Scientist: An exposed tyrosine sits among the strands of this site on Cas2, a CRISPR-associated endoribonuclease from Spirochaetota.

The target sequence is: MFVSVICDLGSEDSRSAVFSLLPQYGFEKVQRACFESGRVAEKQLAALKRDIDKVTDYYDTVRIYQYPVDGILAISILKQNQWKRIMVKAPSNKPLR

The 63-residue minibinder starts as: QEEEEAKKDAEEGKREAREIKKRFAGMPKLLNFFKRLLKIMPDVPLKLVVTIFMRYYEIMFQQ

In silico complex, binder last:
Amino acid sequence: MFVSVICDLGSEDSRSAVFSLLPQYGFEKVQRACFESGRVAEKQLAALKRDIDKVTDYYDTVRIYQYPVDGILAISILKQNQWKRIMVKAPSNKPLR
Amino acid sequence: QEEEEAKKDAEEGKREAREIKKRFAGMPKLLNFFKRLLKIMPDVPLKLVVTIFMRYYEIMFQQ
């Protein structure tokens, strides 16, 4: 599946750790604070979330976007040491014009 | 250094958001989805919201 990760990391330690970790999972940095990978399995994503927990603190925010096949964008948000998940319905039909 | 780059990203994000509104003016479902993303991610820099929206569009409509 295709996944994007957006980071808002408050310390140099958190930033260094997360920025080293994401390439180990096959993510590429595509912008400052944004990484993506087109080849992410659910097990890898679960492991990534656990590793992010180990290296982030209360003030860090990490957002993980799982791009949909069936019109749902899934967003996992780490904030204040807690993961929250949001499911967003996304349009899948093109205008004919 | 980081603050200056964040200011540059903010200005770039504004320009890119204007281009999205122009590009997708004839596709109100997509434009409304972009506006909804802005509402559910109010603390995310605009440039990054644009990035997420454009990648979604490329995945869902460019295949």
């Amino acid at each position: 599946m295709f996944v994007s990760v957006i980071c808002d990391l408050g310390s140099e330690d958190s930033r260094s750790a997360v920025f080293s970790l994401l390439p180990q999972y096959g993510f590429e940095k595509v912008q400052r604070a944004c990484f993506e990978s087109g080849r992410v399995a659910e097990k890898q994503l679960a492991a990534l979330k656990r590793d992010i927990d180990k290296v982030t603190d209360y003030y860090d925010t990490v957002r993980i976007y799982q791009y949909p096949v069936d019109g749902i964008l899934a967003i996992s948000i780490l904030k204040q040491n807690q993961w929250k998940r949001i499911m967003v319905k996304a349009p899948s039909n093109k205008p004919l014009r | 250094q980081e603050e200056e780059e964040a200011k540059k990203d903010a200005e770039e994000g504004k320009r890119e958001a204007r281009e999205i509104k122009k590009r997708f003016a004839g596709m109100p479902k997509l434009l409304n989805f972009f506006k909804r993303l802005l509402k559910i991610m109010p603390d995310v820099p605009l440039k990054l919201v644009v990035t997420i929206f454009m990648r979604y569009y490329e995945i869902m409509f460019q295949q």

How are its mutations judged?

Colleague: All structures and outcomes here are computed from models of the interface, not measured. Each step is compared with the parent, the best design so far.

Scientist: What do Q1N, R36K and E58Q do?

Colleague: They are expected to enhance affinity, and this becomes the parent. On helix 2, Lys36 keeps arginine's hydrogen bond to the backbone of target Lys89 and adds contact with target Val88. Positions 1 and 58 make no steady contact, so Lys36 is the likeliest contributor, though it isn't isolated.

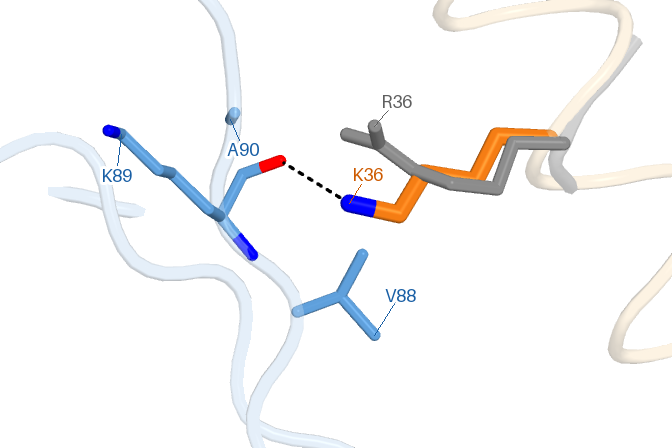
R36K near target Val88, Lys89 and Ala90, with the old side chain gray, the new one orange and target residues blue. Dashes in these pictures mark polar contacts in a single prediction; some don't hold up in repeat predictions, and the text doesn't count them.

Scientist: And D9S, Y56I and M60F?

Colleague: Computed binding goes down sharply, with no reliable placement of the binder. In the parent, Asp9 on helix 1 pairs with target Arg32. On helix 3, Met60 touches target Pro68, while Tyr56 lies against target Tyr67, Pro68, Ala90 and Pro91 and hydrogen-bonds to the Pro91 backbone. Isoleucine offers neither ring nor hydroxyl, which may explain part of the loss.

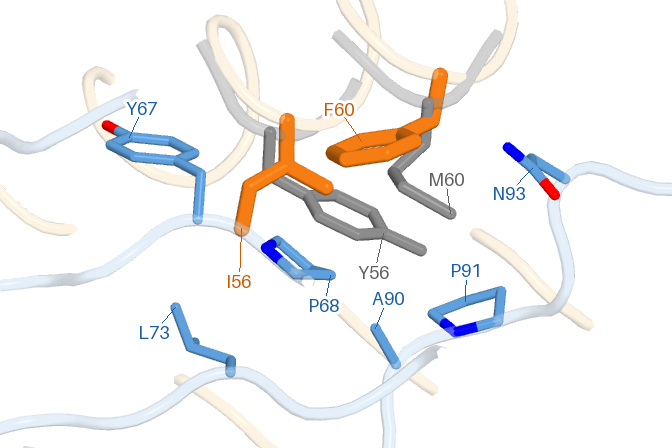
Y56I and M60F near target Tyr67, Pro68, Ala90 and Pro91.

Scientist: How about L30A, I40Q and Y56F?

Colleague: That ranks worse. Phe56 keeps most of the ring's contacts but loses those with target Pro91, including the hydrogen bond. On helix 2, Ala30 gives up a light touch on that proline, and polar Gln40 only grazes target Ile86 and Val88, whereas isoleucine rests against Val88. Any of these could matter.

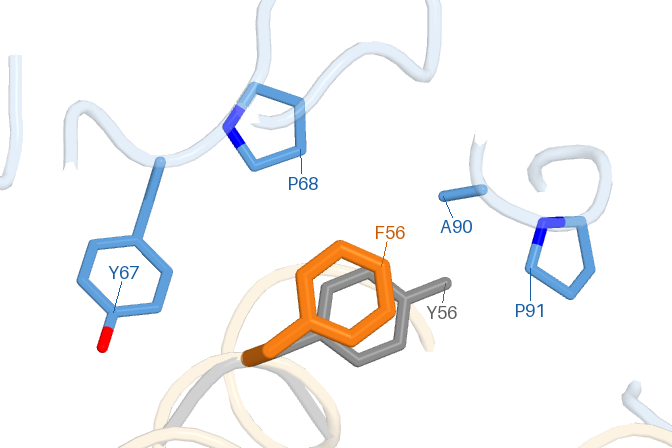
Y56F beside target Tyr67, Pro68, Ala90 and Pro91.

Scientist: What happens with L48I, R55M and F61S?

Colleague: The variant ranks far lower, and its position is uncertain. All three sit on helix 3. In the parent, Leu48 meets target Ile6 and Gln31, and Phe61 meets target Asn93 and Leu96. Arg55 lies along target Phe2 and Tyr67 and forms a salt bridge with target Glu36, which uncharged methionine cannot do.

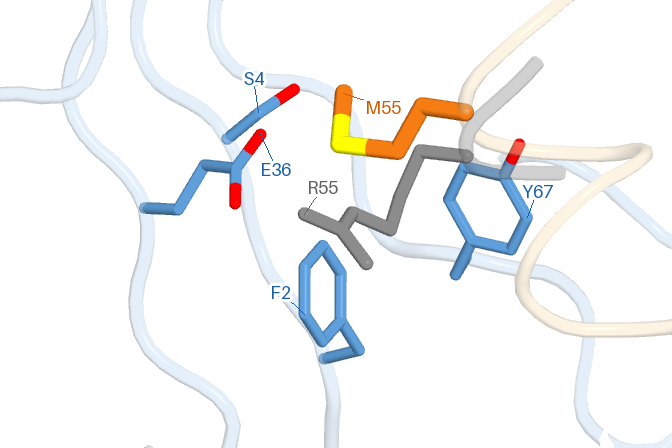
R55M near target Phe2, Glu36 and Tyr67.

Scientist: And L30M with K47Y?

Colleague: Computed binding is about the same, so the parent stays. Met30 settles against target Pro91, and Tyr47 on helix 3 against target Gln31, where the old side chains only brush them. Fuller contact at these spots brings no evident gain.

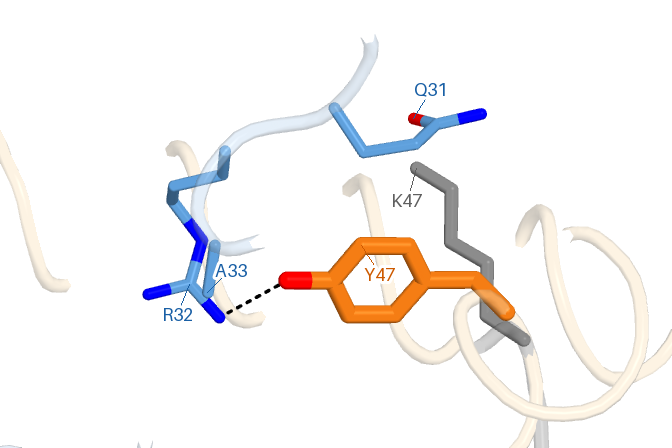
K47Y beside target Gln31, Arg32 and Ala33.

Scientist: What about P42S and F61Y?

Colleague: This design is predicted to bind more tightly and becomes the parent. Tyr61 keeps contact with target Asn93, trades target Leu96 for Ser92, and hydrogen-bonds to the Ser92 backbone. A hydroxyl plausibly suits that loop. Binder loop position 42 makes no steady contact either way, but removing its proline could matter indirectly.

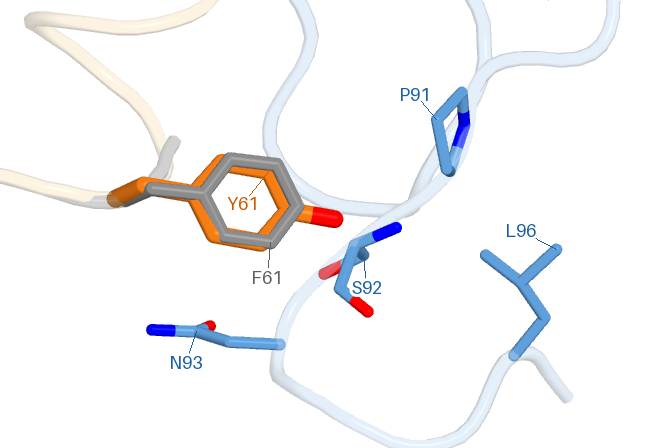
F61Y near target Pro91, Ser92, Asn93 and Leu96.

Scientist: How do D9Y, I52V and Y61N fare?

Colleague: They rank about level and aren't kept. Tyr9 replaces the salt bridge to target Arg32 with packing. On helix 3, the smaller Val52 holds target Tyr65 and Tyr67 but loses Ile6, and Asn61 has no steady partner. Binder Thr51 also loses its hydrogen bond to target Gln31. These losses seem tolerable or offset, perhaps by Met60 shifting from target Pro68 to Pro91.

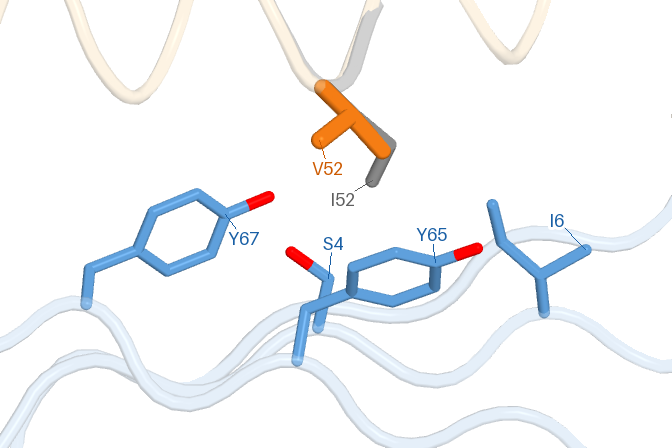
I52V near target Ile6, Tyr65 and Tyr67.

Scientist: And E3A, K35F and Y61R?

Colleague: Predicted affinity hardly moves, and the parent stands. Positions 3 and 35, on helices 1 and 2, have no steady target contact. Arg61 loses the bond to target Ser92 and just skims Asn93, while binder Lys29, Lys47 and Thr51 gain packing. Tyrosine at 61 appears replaceable.

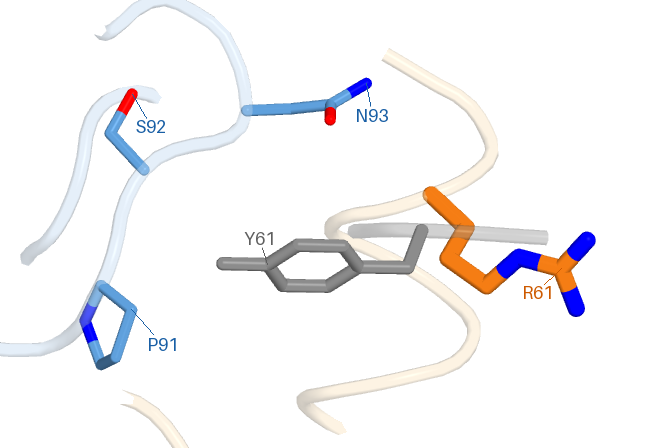
Y61R beside target Pro91, Ser92 and Asn93.

Scientist: What comes of D9W, K36I and I52F?

Colleague: They are expected to reduce affinity greatly. Trp9 touches target Arg32 without a salt bridge, and Ile36 loses the bond to target Lys89 and most contact with Val88. Phe52 leaves target Ile6 and reaches Ser4 and Leu73, while binder Arg55 comes off target Phe2 and Tyr67. The larger ring may be crowding its neighbour out.

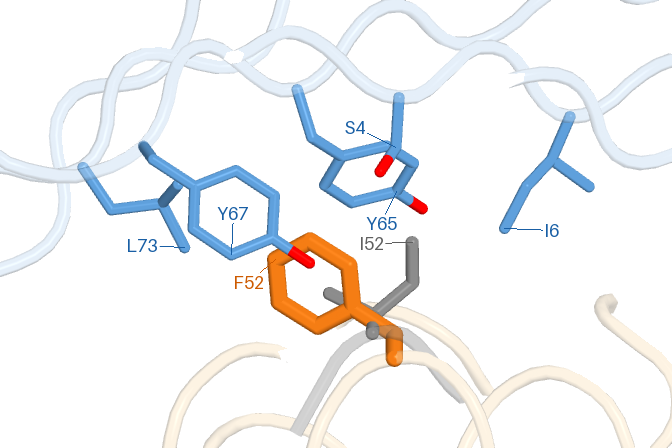
I52F among target Ser4, Ile6, Tyr65, Tyr67 and Leu73.

Scientist: And L37H with R55K?

Colleague: That ranks far worse, which the contacts don't readily explain. Lys55 keeps arginine's partners, and His37 on helix 2 grazes target Leu73 as leucine does. Binder Lys36 loses its hydrogen bond, but other contacts appear. Histidine might disturb the binder's own packing, or lysine might fit less well than arginine's flat, charged tip.

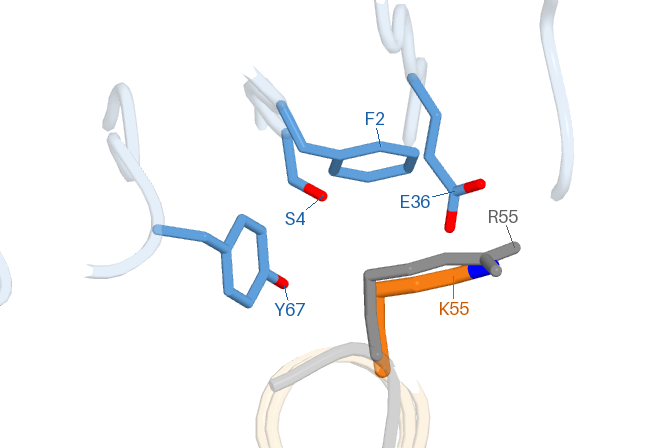
R55K near target Phe2, Glu36 and Tyr67.

Scientist: What about V44P, K47Q and Y56L?

Colleague: Computed binding goes down steeply, and no dependable arrangement emerges. The parent's loop residue Val44 rests on target Arg63, and Lys47 brushes target Gln31. Proline could reshape that loop, while Leu56 lacks the ring and hydroxyl that engage target Tyr67 and Pro91.

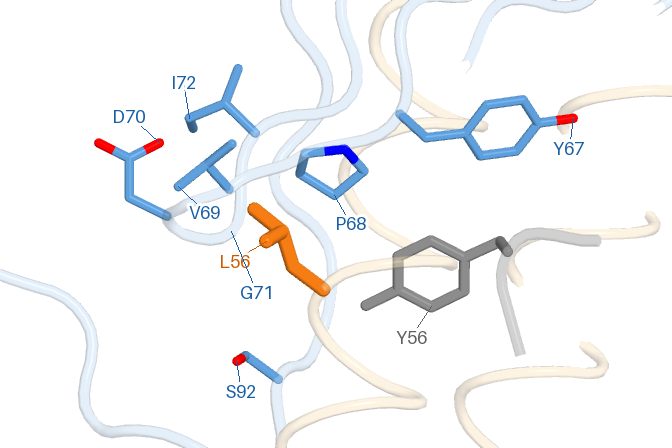
Y56L, with the variant laid onto the parent's pose, near target Tyr67, Pro68, Gly71 and Ser92.

Scientist: How do L48T, T51H and Y56F compare?

Colleague: The variant is predicted to bind more weakly, despite new hydrogen bonds from Thr48 to target Gln31 and from His51, also on helix 3, to target Glu36. Phe56 keeps its packing but lacks the bond to target Pro91. The binder also loses the bonds from position 51 to target Gln31 and from Lys36 to target Lys89, plus Ile52's contact with target Tyr65. Both Y56F variants rank lower, hinting that the hydroxyl matters.

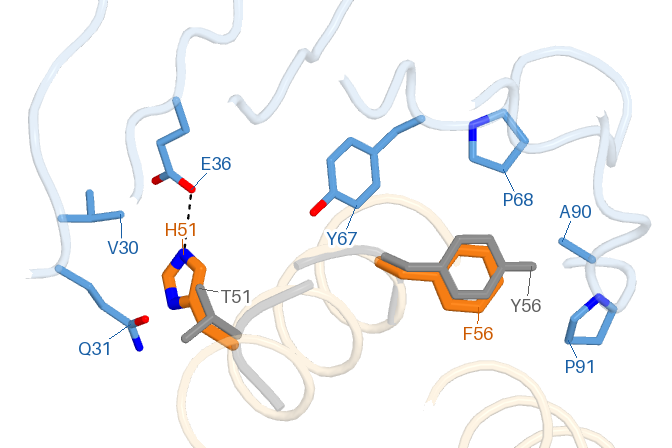
Y56F and T51H near target Val30, Gln31, Glu36, Tyr67 and Pro91.

Scientist: And I40Q with I59V?

Colleague: The pair ranks much lower. Gln40 moves from target Val88 to Ile86, and the shorter Val59 on helix 3 keeps target Phe2 but no longer reaches Tyr67. Poorer coverage of hydrophobic surface is a plausible cause at either position.

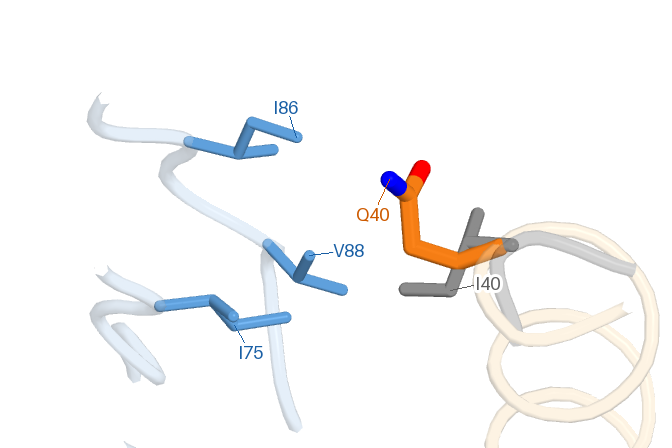
I40Q near target Ile75, Ile86 and Val88.

Scientist: What do E5W, D9Y and M41W give?

Colleague: Much weaker predicted binding, with no trustworthy docking. In the parent, Glu5 and Asp9 on helix 1 face target Arg32, and loop residue Met41 lies on target Tyr65. D9Y also appears in a variant that ranks level, so suspicion falls on the bulky tryptophans, or on losing both acids together.

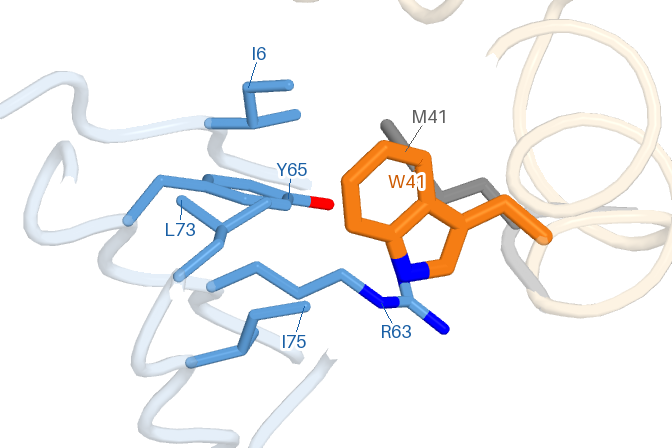
M41W near target Ile6, Arg63, Tyr65, Leu73 and Ile75.

Scientist: And F33L with D43E?

Colleague: They rank far worse, although both keep their partners. Leu33 on helix 2 still meets target Ala90 and Pro91, and Glu43 in the loop still pairs with target Arg63 and Lys79. Elsewhere, Lys36 loses its bond to target Lys89 and Ile40 leaves target Val88, while other contacts form. The changed shapes may shift the fit, but the contacts give no clear cause.

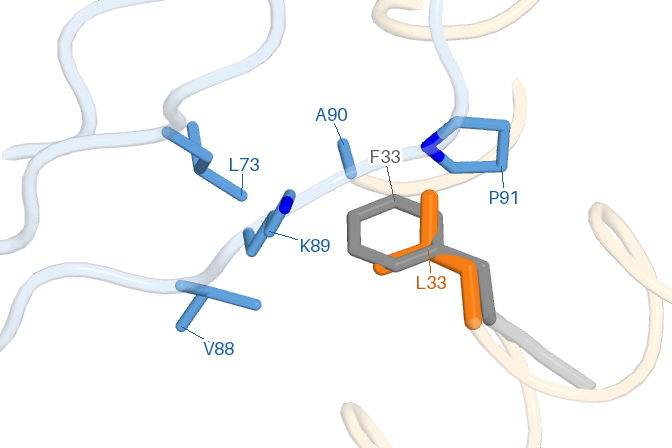
F33L near target Val88, Lys89, Ala90 and Pro91.

Scientist: What about K36L, T51H and Y61K?

Colleague: Computed binding goes up, and all three are kept. Thr51 hydrogen-bonds only to target Gln31, whereas His51 bonds to both Gln31 and Glu36, as its two ring nitrogens allow. Leu36 stays on target Val88 without the bond to Lys89, and Lys61 merely brushes target Asn93. Met60 moves from target Pro68 toward Pro91 and Asn93, Lys29 gains target Pro91, and Ile40 leaves target Val88. The histidine bridge may help, but T51H also occurs in a lower-ranking variant, where it misses Gln31, so context probably matters.

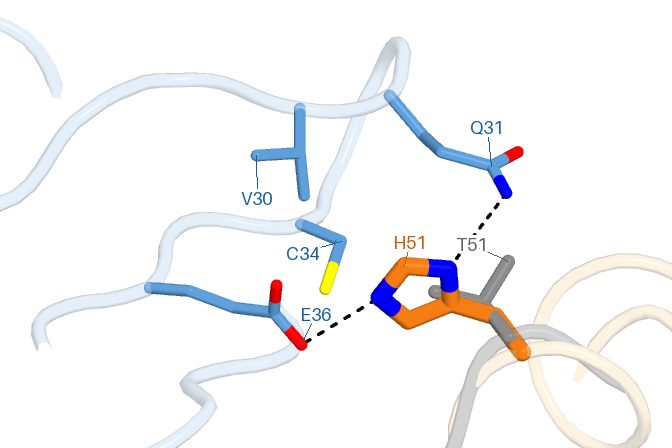
T51H near target Val30, Gln31, Cys34 and Glu36.

Scientist: Which design ranks highest overall?

Colleague: That one, which ranks far higher than the start. It carries Q1N, R36L, P42S, T51H, E58Q and F61K.

Its sequence is: NEEEEAKKDAEEGKREAREIKKRFAGMPKLLNFFKLLLKIMSDVPLKLVVHIFMRYYQIMKQQ

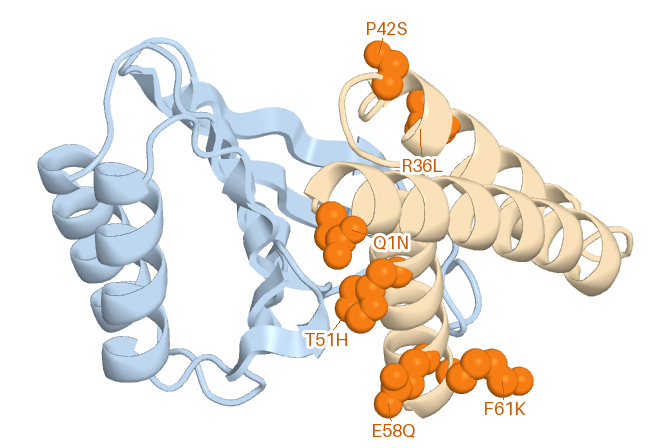
The final complex, with the target pale blue, the binder pale orange and side chains that differ from the start as orange spheres.

Scientist: So what does this target want from a binder?

Colleague: The mutations come in groups, so each preference is an inference. The predictions favor helix 3 lying across the target's strands, with medium-sized hydrophobic side chains at 48, 52 and 59 covering target Phe2, Ile6, Tyr65 and Tyr67. Alongside them, they favor residues that both pack and make polar bonds: Tyr56 to the backbone of target Pro91, Arg55 to target Glu36, and His51 where it reaches both target Gln31 and Glu36.

Around that core, they favor Phe33 against target Ala90 and Pro91, leucine or lysine at 36 against target Val88, hydrophobic Ile40 and Met41, and Asp43 paired with target Arg63 and Lys79. Position 61 accepts varied side chains, and the salt bridge from Asp9 looks negotiable.

They disfavor variants that replace Tyr56 or Arg55, put large rings at 41 or 52, shorten Ile59, or make 37 or 40 polar. Even conservative swaps that keep the same partners can come with a large drop in predicted affinity.